Q: A histidine on a strand, the only one in the site, stands out on our target, a permuted papain-like amidase of the YaeF/YiiX C92 family from Paenibacillus. What are we working with?

The target: MKTKRVTYDEIKGSLQTGDLLFCHGIFTEALQVEAMQGSPWSHIGMVVRLPGFEEPLFWESTTTQTLEDVMEHRIKTGPMLVTLKERIATDVSDGYDALFAFRLLKGERNDGMLAKLKAFIEEVHEASFPSLERMAFELLEGKLLRVQAGFKSFFCSELVAETYMRLGIMDRSMPSNSYRPIDLSDRTDLPLTSGYALADELLTLQDV

The starting nanobody: EVQLVESGGGLVQAGGSLRLSCVASGIDISDDLMAWYRQPPGNERDWVATIIRKKISYADSVKGRFTVSRDNAKNTLYLQMNSLEPEDTATYYCWDHDYKIWGQGTLVTVSS

Backbone model:
Amino acid sequence: MKTKRVTYDEIKGSLQTGDLLFCHGIFTEALQVEAMQGSPWSHIGMVVRLPGFEEPLFWESTTTQTLEDVMEHRIKTGPMLVTLKERIATDVSDGYDALFAFRLLKGERNDGMLAKLKAFIEEVHEASFPSLERMAFELLEGKLLRVQAGFKSFFCSELVAETYMRLGIMDRSMPSNSYRPIDLSDRTDLPLTSGYALADELLTLQDV
Amino acid sequence: EVQLVESGGGLVQAGGSLRLSCVASGIDISDDLMAWYRQPPGNERDWVATIIRKKISYADSVKGRFTVSRDNAKNTLYLQMNSLEPEDTATYYCWDHDYKIWGQGTLVTVSS
């Protein structure tokens, strides 16, 4: 069955906290992770819906210093919360046609989940993005040795995996630093907590 | 039957060139997200290049040396590989992301 295609405008009203966005892309450190995993997805983040914001937000860990974090009102690296529209528009304006995929999360969203998410965002707001050498080491520790890295730094897929674990969407059978973007994609059978499932990828093409 | 078939691999001296083909049957790839990957001996499969519509992206290790093109009339994806290095030795695979299918691969060996 052919992968479905949607525009951002078509899907933005349906997006909920926990939906994933995969990026092909322009983030230098993420491209090296992409090369190691054999996948076009070099970056990943999570959709967040918060009271007080009409637009979907994007929870990500990155080194790109182009957008202001909407909660801290400053440009930063590491874990950050930005508007999803501006993230997508920024990638397009840097000379790439945006190449994205959404995976919609099926399952219950409630006020308890929102509270856990807010607590986690607050816990890690000063965390950094690890160096390439540290990221490779943490990934190796997680995948082969099942050793959990500390939470003073996060690479992109580590942040998403840890967030899912904190929200109860994914258990801790593997440490969060064992996950690459491909491991969260529809190319793998990612086990989620009962009552949750990720839908197949929806390709999102943004024409320039 | 739906399949992708790569061809054009072989033995080449460092500095040489090869052109790989990926012929699709049973599906139309003209508007698909297509990619080339390679698997060096004893290693995982690495991304090489992606094409969707007019947009082509390359891994840094091949940028400037490799060129992707698509001939929609022949339902074929190409990889032109120039200035080959021994580190380019791998089995090269064609991937259609829309249908989630791989080709069987074609071996490229670059000798020093």

A: That histidine is H24; numbering is sequential along each chain, with no antibody scheme. Every structure and outcome here is a computed expectation, and real binding may differ. Each variant mutates the incumbent, the best nanobody so far.

Q: Is this binder improved by I52->Y in CDR2 with K100->S in CDR3?

A: It appears not; predicted binding worsens. I52 lies against target L99 and L205, while K100 forms salt bridges with target D186 and E201. The variant has no reliable pose, so added bulk and lost charge are both only suspects.

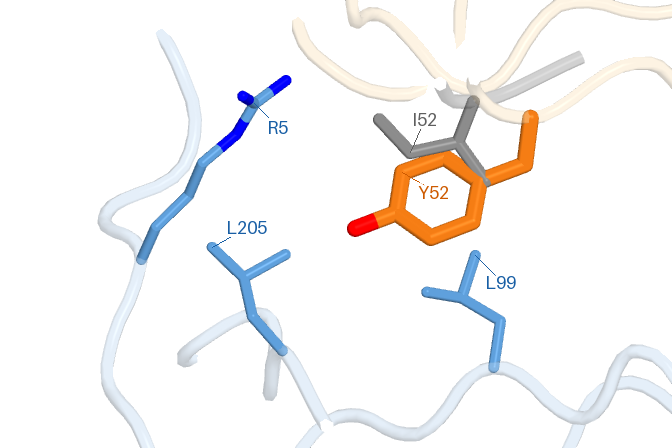
I52->Y beside target R5, L99 and L205, with the old side chain gray, the new one orange and target residues blue. These views use one predicted model apiece and draw its polar contacts as dashes; the text follows the consensus of the predictions, so the two can differ.

Q: Is the variant with D32->N in CDR1 and S57->T in CDR2 a stronger binder than the incumbent?

A: No, equivalent in the predictions. N32 trades a salt bridge with target K2 for a hydrogen bond. T57 still touches target H24 but loses serine's hydrogen bond, and binder T50 settles against H24. The exchanges may balance, and the starting design stays.

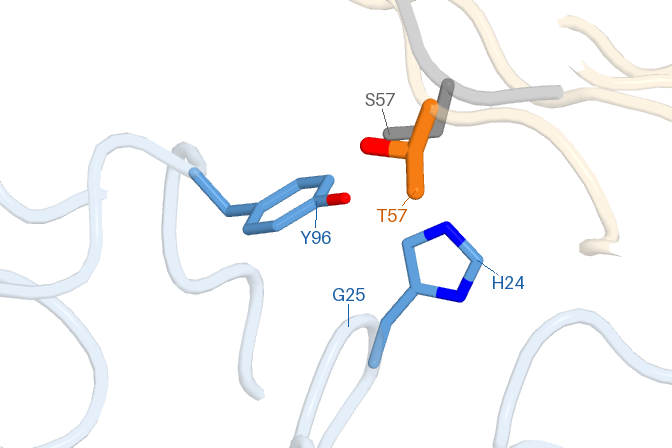
S57->T near target H24, G25 and Y96.

Q: Does D32->T with Y99->N in CDR3 cost us anything?

A: Yes, predicted binding is lost. Both original residues engage target K2, D32 by charge and Y99 by packing. Short neutral replacements may hold that lysine poorly, though their placement is uncertain.

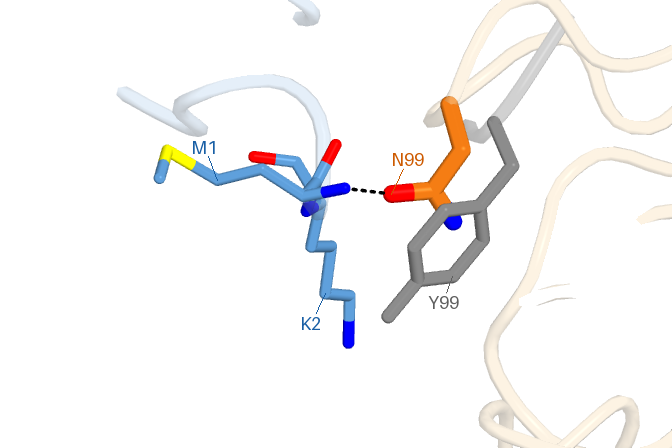
Y99->N near target M1 and K2.

Q: Is the variant with K55->R in CDR2 and Y99->P a weaker or stronger partner?

A: Weaker, the model suggests. K55 rests against target Y96 and D97. Arginine keeps its charge, while proline removes the ring beside target K2 and constrains the CDR3 backbone. Without a dependable pose, neither can be singled out.

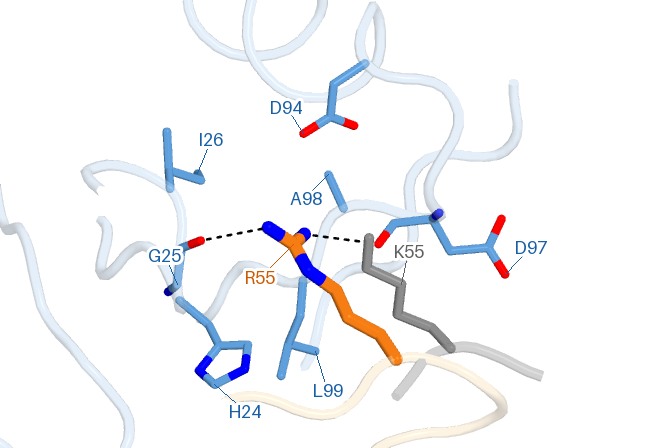
K55->R near target H24, D97, A98 and L99.

Q: Is the binder improved by D31->V in CDR1 with Y99->H?

A: It appears not; modelled binding falls. D31 holds target R5 through a salt bridge and a backbone hydrogen bond. Valine cannot pair with a charge, and histidine offers target K2 a smaller ring, but the new contacts are unresolved.

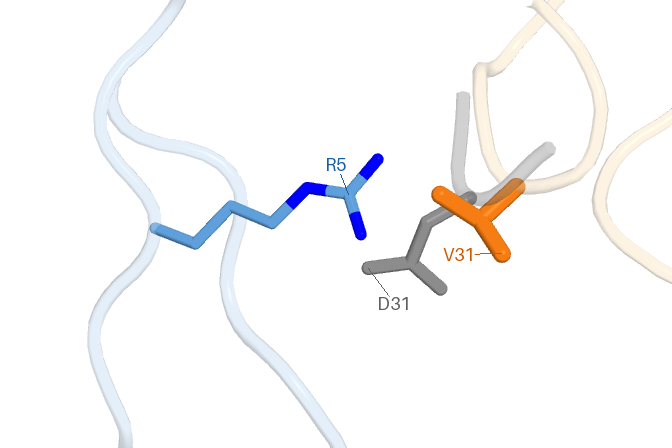
D31->V beside target R5.

Q: Does D31->S with D32->L make a stronger binder than the incumbent?

A: No, a weaker one by prediction, with no trustworthy pose. CDR1 gives up the acids facing target R5 and K2 together, which plausibly suits this positively charged stretch poorly.

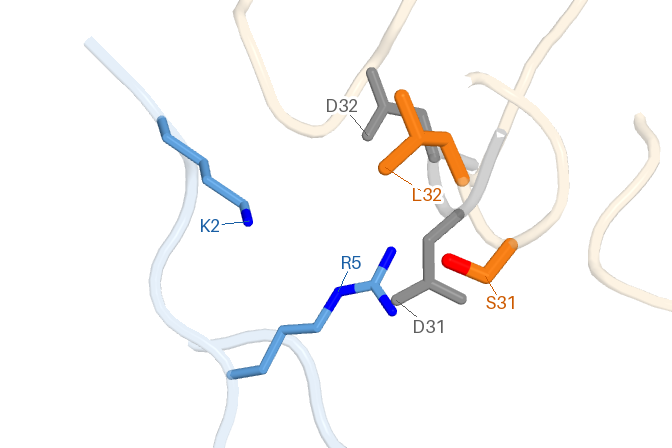
D31->S and D32->L near target K2 and R5.

Q: Do we pay anything for D31->N with T50->V in CDR2?

A: Yes, expected binding drops. Asparagine removes the charge facing target R5. T50 only grazes target H24, P40 and L99, and valine is nonpolar but reaches no farther. The model cannot place this variant, so the cause stays open.

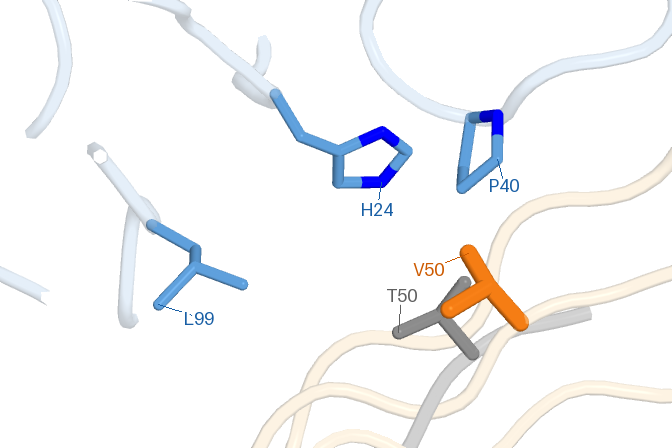
T50->V near target H24, P40 and L99.

Q: Is the variant with H97->Y and D98->Y, both in CDR3, a weaker or stronger partner?

A: Weaker, as modelled. H97 hydrogen-bonds to target T3 and E201 and touches W41 and L203. D98 pairs its backbone with target T3 and its charge with R5. Bulky tyrosines may disrupt this polar network, although no clear pose emerges.

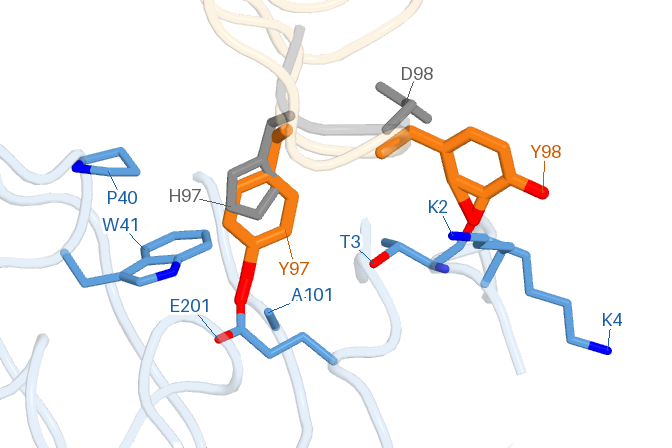
H97->Y and D98->Y near target K2, T3, W41 and E201.

Q: Is the binder improved by R53->D with K55->A, both in CDR2?

A: It appears not; predicted binding declines. Aspartate should relieve the repulsion between R53 and target R5, but alanine strips away most of the side chain touching target Y96 and D97. That loss may dominate, though the pose is uncertain.

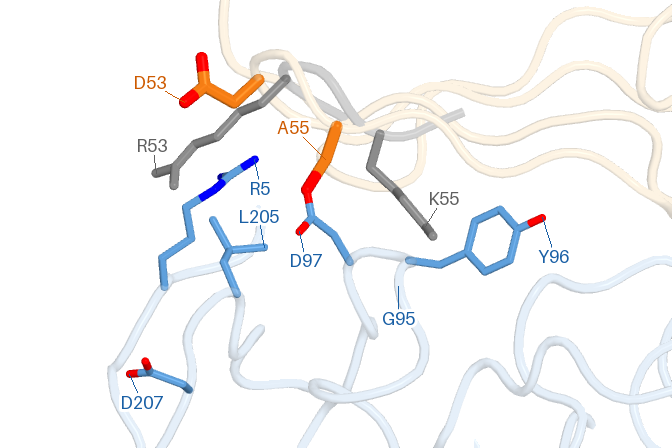
R53->D and K55->A near target R5, Y96 and D97.

Q: Does T50->R with Y99->H give a stronger binder than the incumbent?

A: No, weaker in the model, again without a settled pose. Arginine may be too long and charged for the space by target H24, P40 and L99, but the smaller ring facing target K2 could also be responsible.

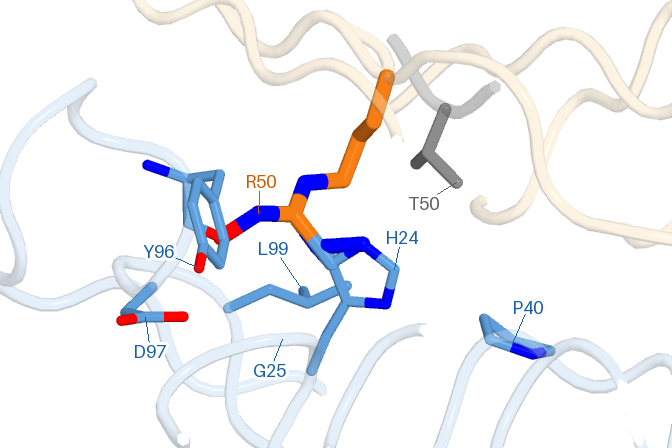
T50->R near target H24, P40 and L99.

Q: Does R53->E with K55->F cost us anything?

A: No, it gains predicted binding and becomes the incumbent. E53 ends the like-charge encounter with target R5 and lies against L205. F55 leaves target Y96 and D97 to brush A98 and L205. Elsewhere, binder W102 meets target G38, while D31 loses its salt bridge and H97 its bond to target T3. Since the aspartate and alanine pair fares worse, removing the repulsion seems insufficient alone; glutamate's reach or the ring may matter.

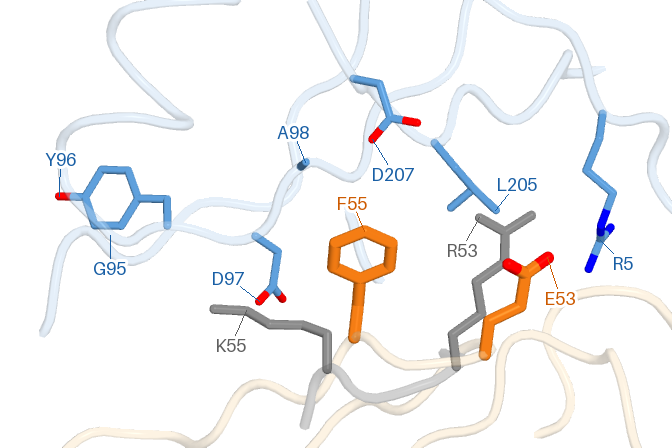
R53->E and K55->F near target R5, A98 and L205.

Q: Is the variant with L33->F in CDR1 and T50->I a weaker or stronger partner?

A: Much stronger, the predictions say, and both mutations carry forward. F33 keeps leucine's contacts with target L99 and L203 and exchanges P40 for W41. I50 keeps target H24 and adds P40. Larger nonpolar side chains probably fill this hydrophobic patch better, though they share the credit. The framework shifts too: binder Y37 leaves target G38 and S39 to hydrogen-bond with R187, and binder E44 forms a salt bridge with target R180.

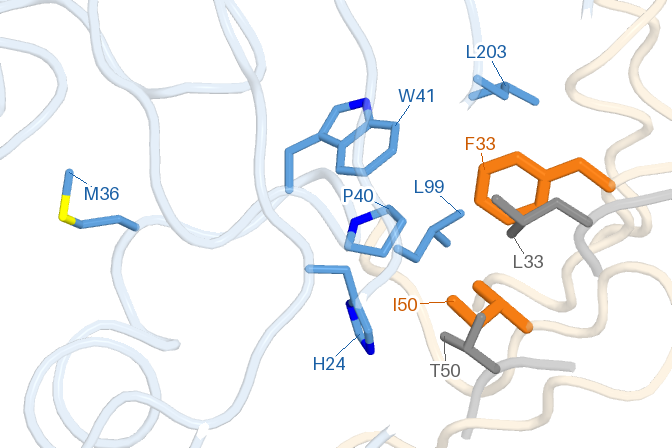
L33->F and T50->I among target H24, P40, W41, L99 and L203.

Q: Is the binder improved by D31->Q with Y99->R?

A: It appears so; predicted binding rises, and this is the new incumbent. Q31 retains the backbone hydrogen bond to target R5, while R99 replaces packing against target K2 with a nearby like charge. These contacts do not explain the gain.

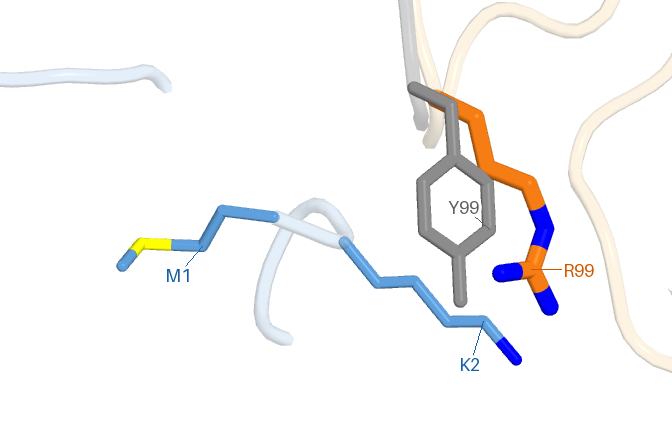
Y99->R near target M1 and K2.

Q: Does I56->M in CDR2 with D98->H make a stronger binder than the incumbent?

A: No, a far weaker one by prediction, with no credible pose. I56 has no lasting contact with the target, whereas D98 touches target K2, hydrogen-bonds to T3 and forms a salt bridge with R5. Losing that aspartate is the likelier cause.

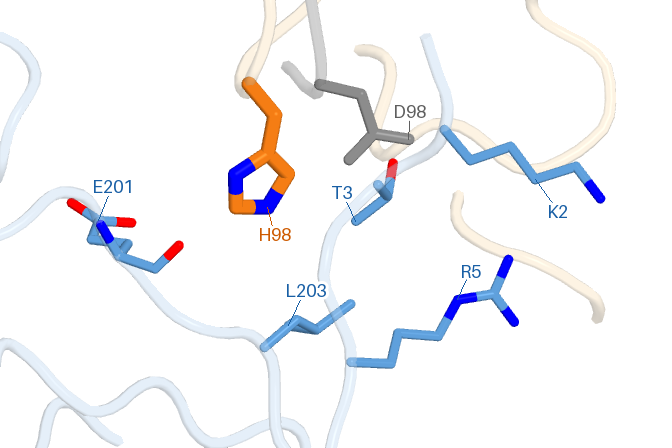
D98->H near target K2, T3 and R5.

Q: Does I56->L with R99->G cost us anything?

A: Yes, modelled binding suffers. Neither new residue holds the target steadily. Glycine removes the like charge near target K2, and binder I52 and E53 gain contacts with target R5 and L205 respectively, but D98 loses its backbone pairing with target T3. A more flexible CDR3 may be the reason.

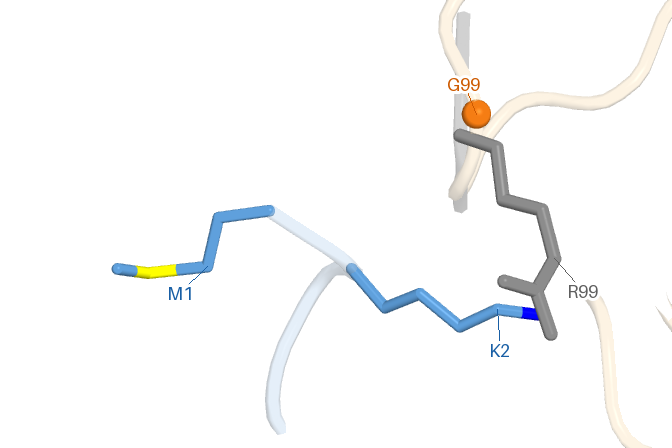
R99->G near target M1 and K2.

Q: Is the variant with I50->S and F55->E a weaker or stronger partner?

A: Far weaker, the model indicates. I50 covers target H24 and P40, and F55 by now nestles among target H24, D97, A98, L99 and L205. The variant's pose is unresolved, but serine presumably leaves a gap, and glutamate would bring an acid near target D97.

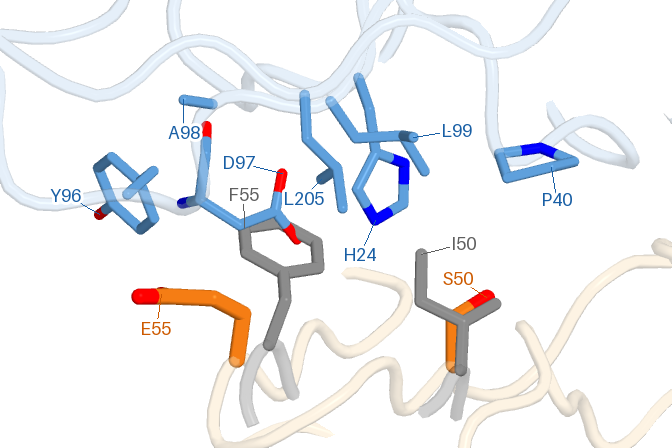
I50->S and F55->E near target H24, P40, D97 and L99.

Q: Is the binder improved by F33->W with F55->A?

A: It appears not; predicted binding worsens sharply. W33 touches target W41 and L203 but loses L99, and A55 retains only target D97. New contacts from binder I52, S57 and Y58 evidently fail to compensate, and binder W47 loses its hydrogen bond to target S39. Uncovering the patch around target L99 is a likely cause.

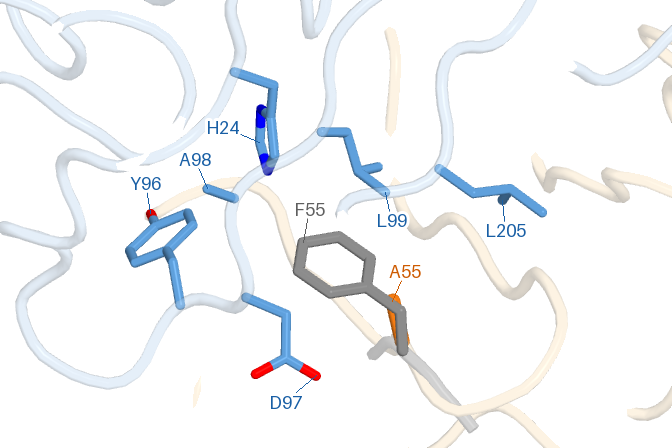
F55->A near target H24, D97, L99 and L205.

Q: Which design comes out best overall?

A: The one carrying D31->Q, L33->F, T50->I, R53->E, K55->F and Y99->R. It is predicted to bind far better than the start, with a confidently modelled interface.

Its sequence: EVQLVESGGGLVQAGGSLRLSCVASGIDISQDFMAWYRQPPGNERDWVAIIIEKFISYADSVKGRFTVSRDNAKNTLYLQMNSLEPEDTATYYCWDHDRKIWGQGTLVTVSS

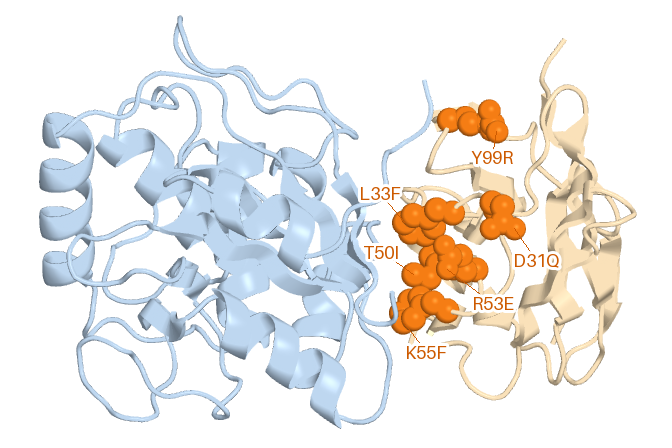
The final complex, with the target pale blue, the binder pale orange and side chains that differ from the start as orange spheres.

Q: What does this target want from a binder?

A: The predictions favor substantial nonpolar side chains over target H24, P40, L99, L203 and L205, supplied by binder F33, I50, I52 and F55 alongside framework W47. Around them they favor polar partners: binder D98 for target T3 and R5, H97 for target E201, K100 for target D186, and E44 for target R180. Binder D32 pairs with target K2, though asparagine appears tolerated. E53 avoids repelling target R5, while Q31 and R99 are favored together for unclear reasons.

The predictions argue against small or charged residues at binder positions 50 and 55, rings in place of D98, and glycine at 99. Because every variant pairs mutations, each preference for a single position remains an inference.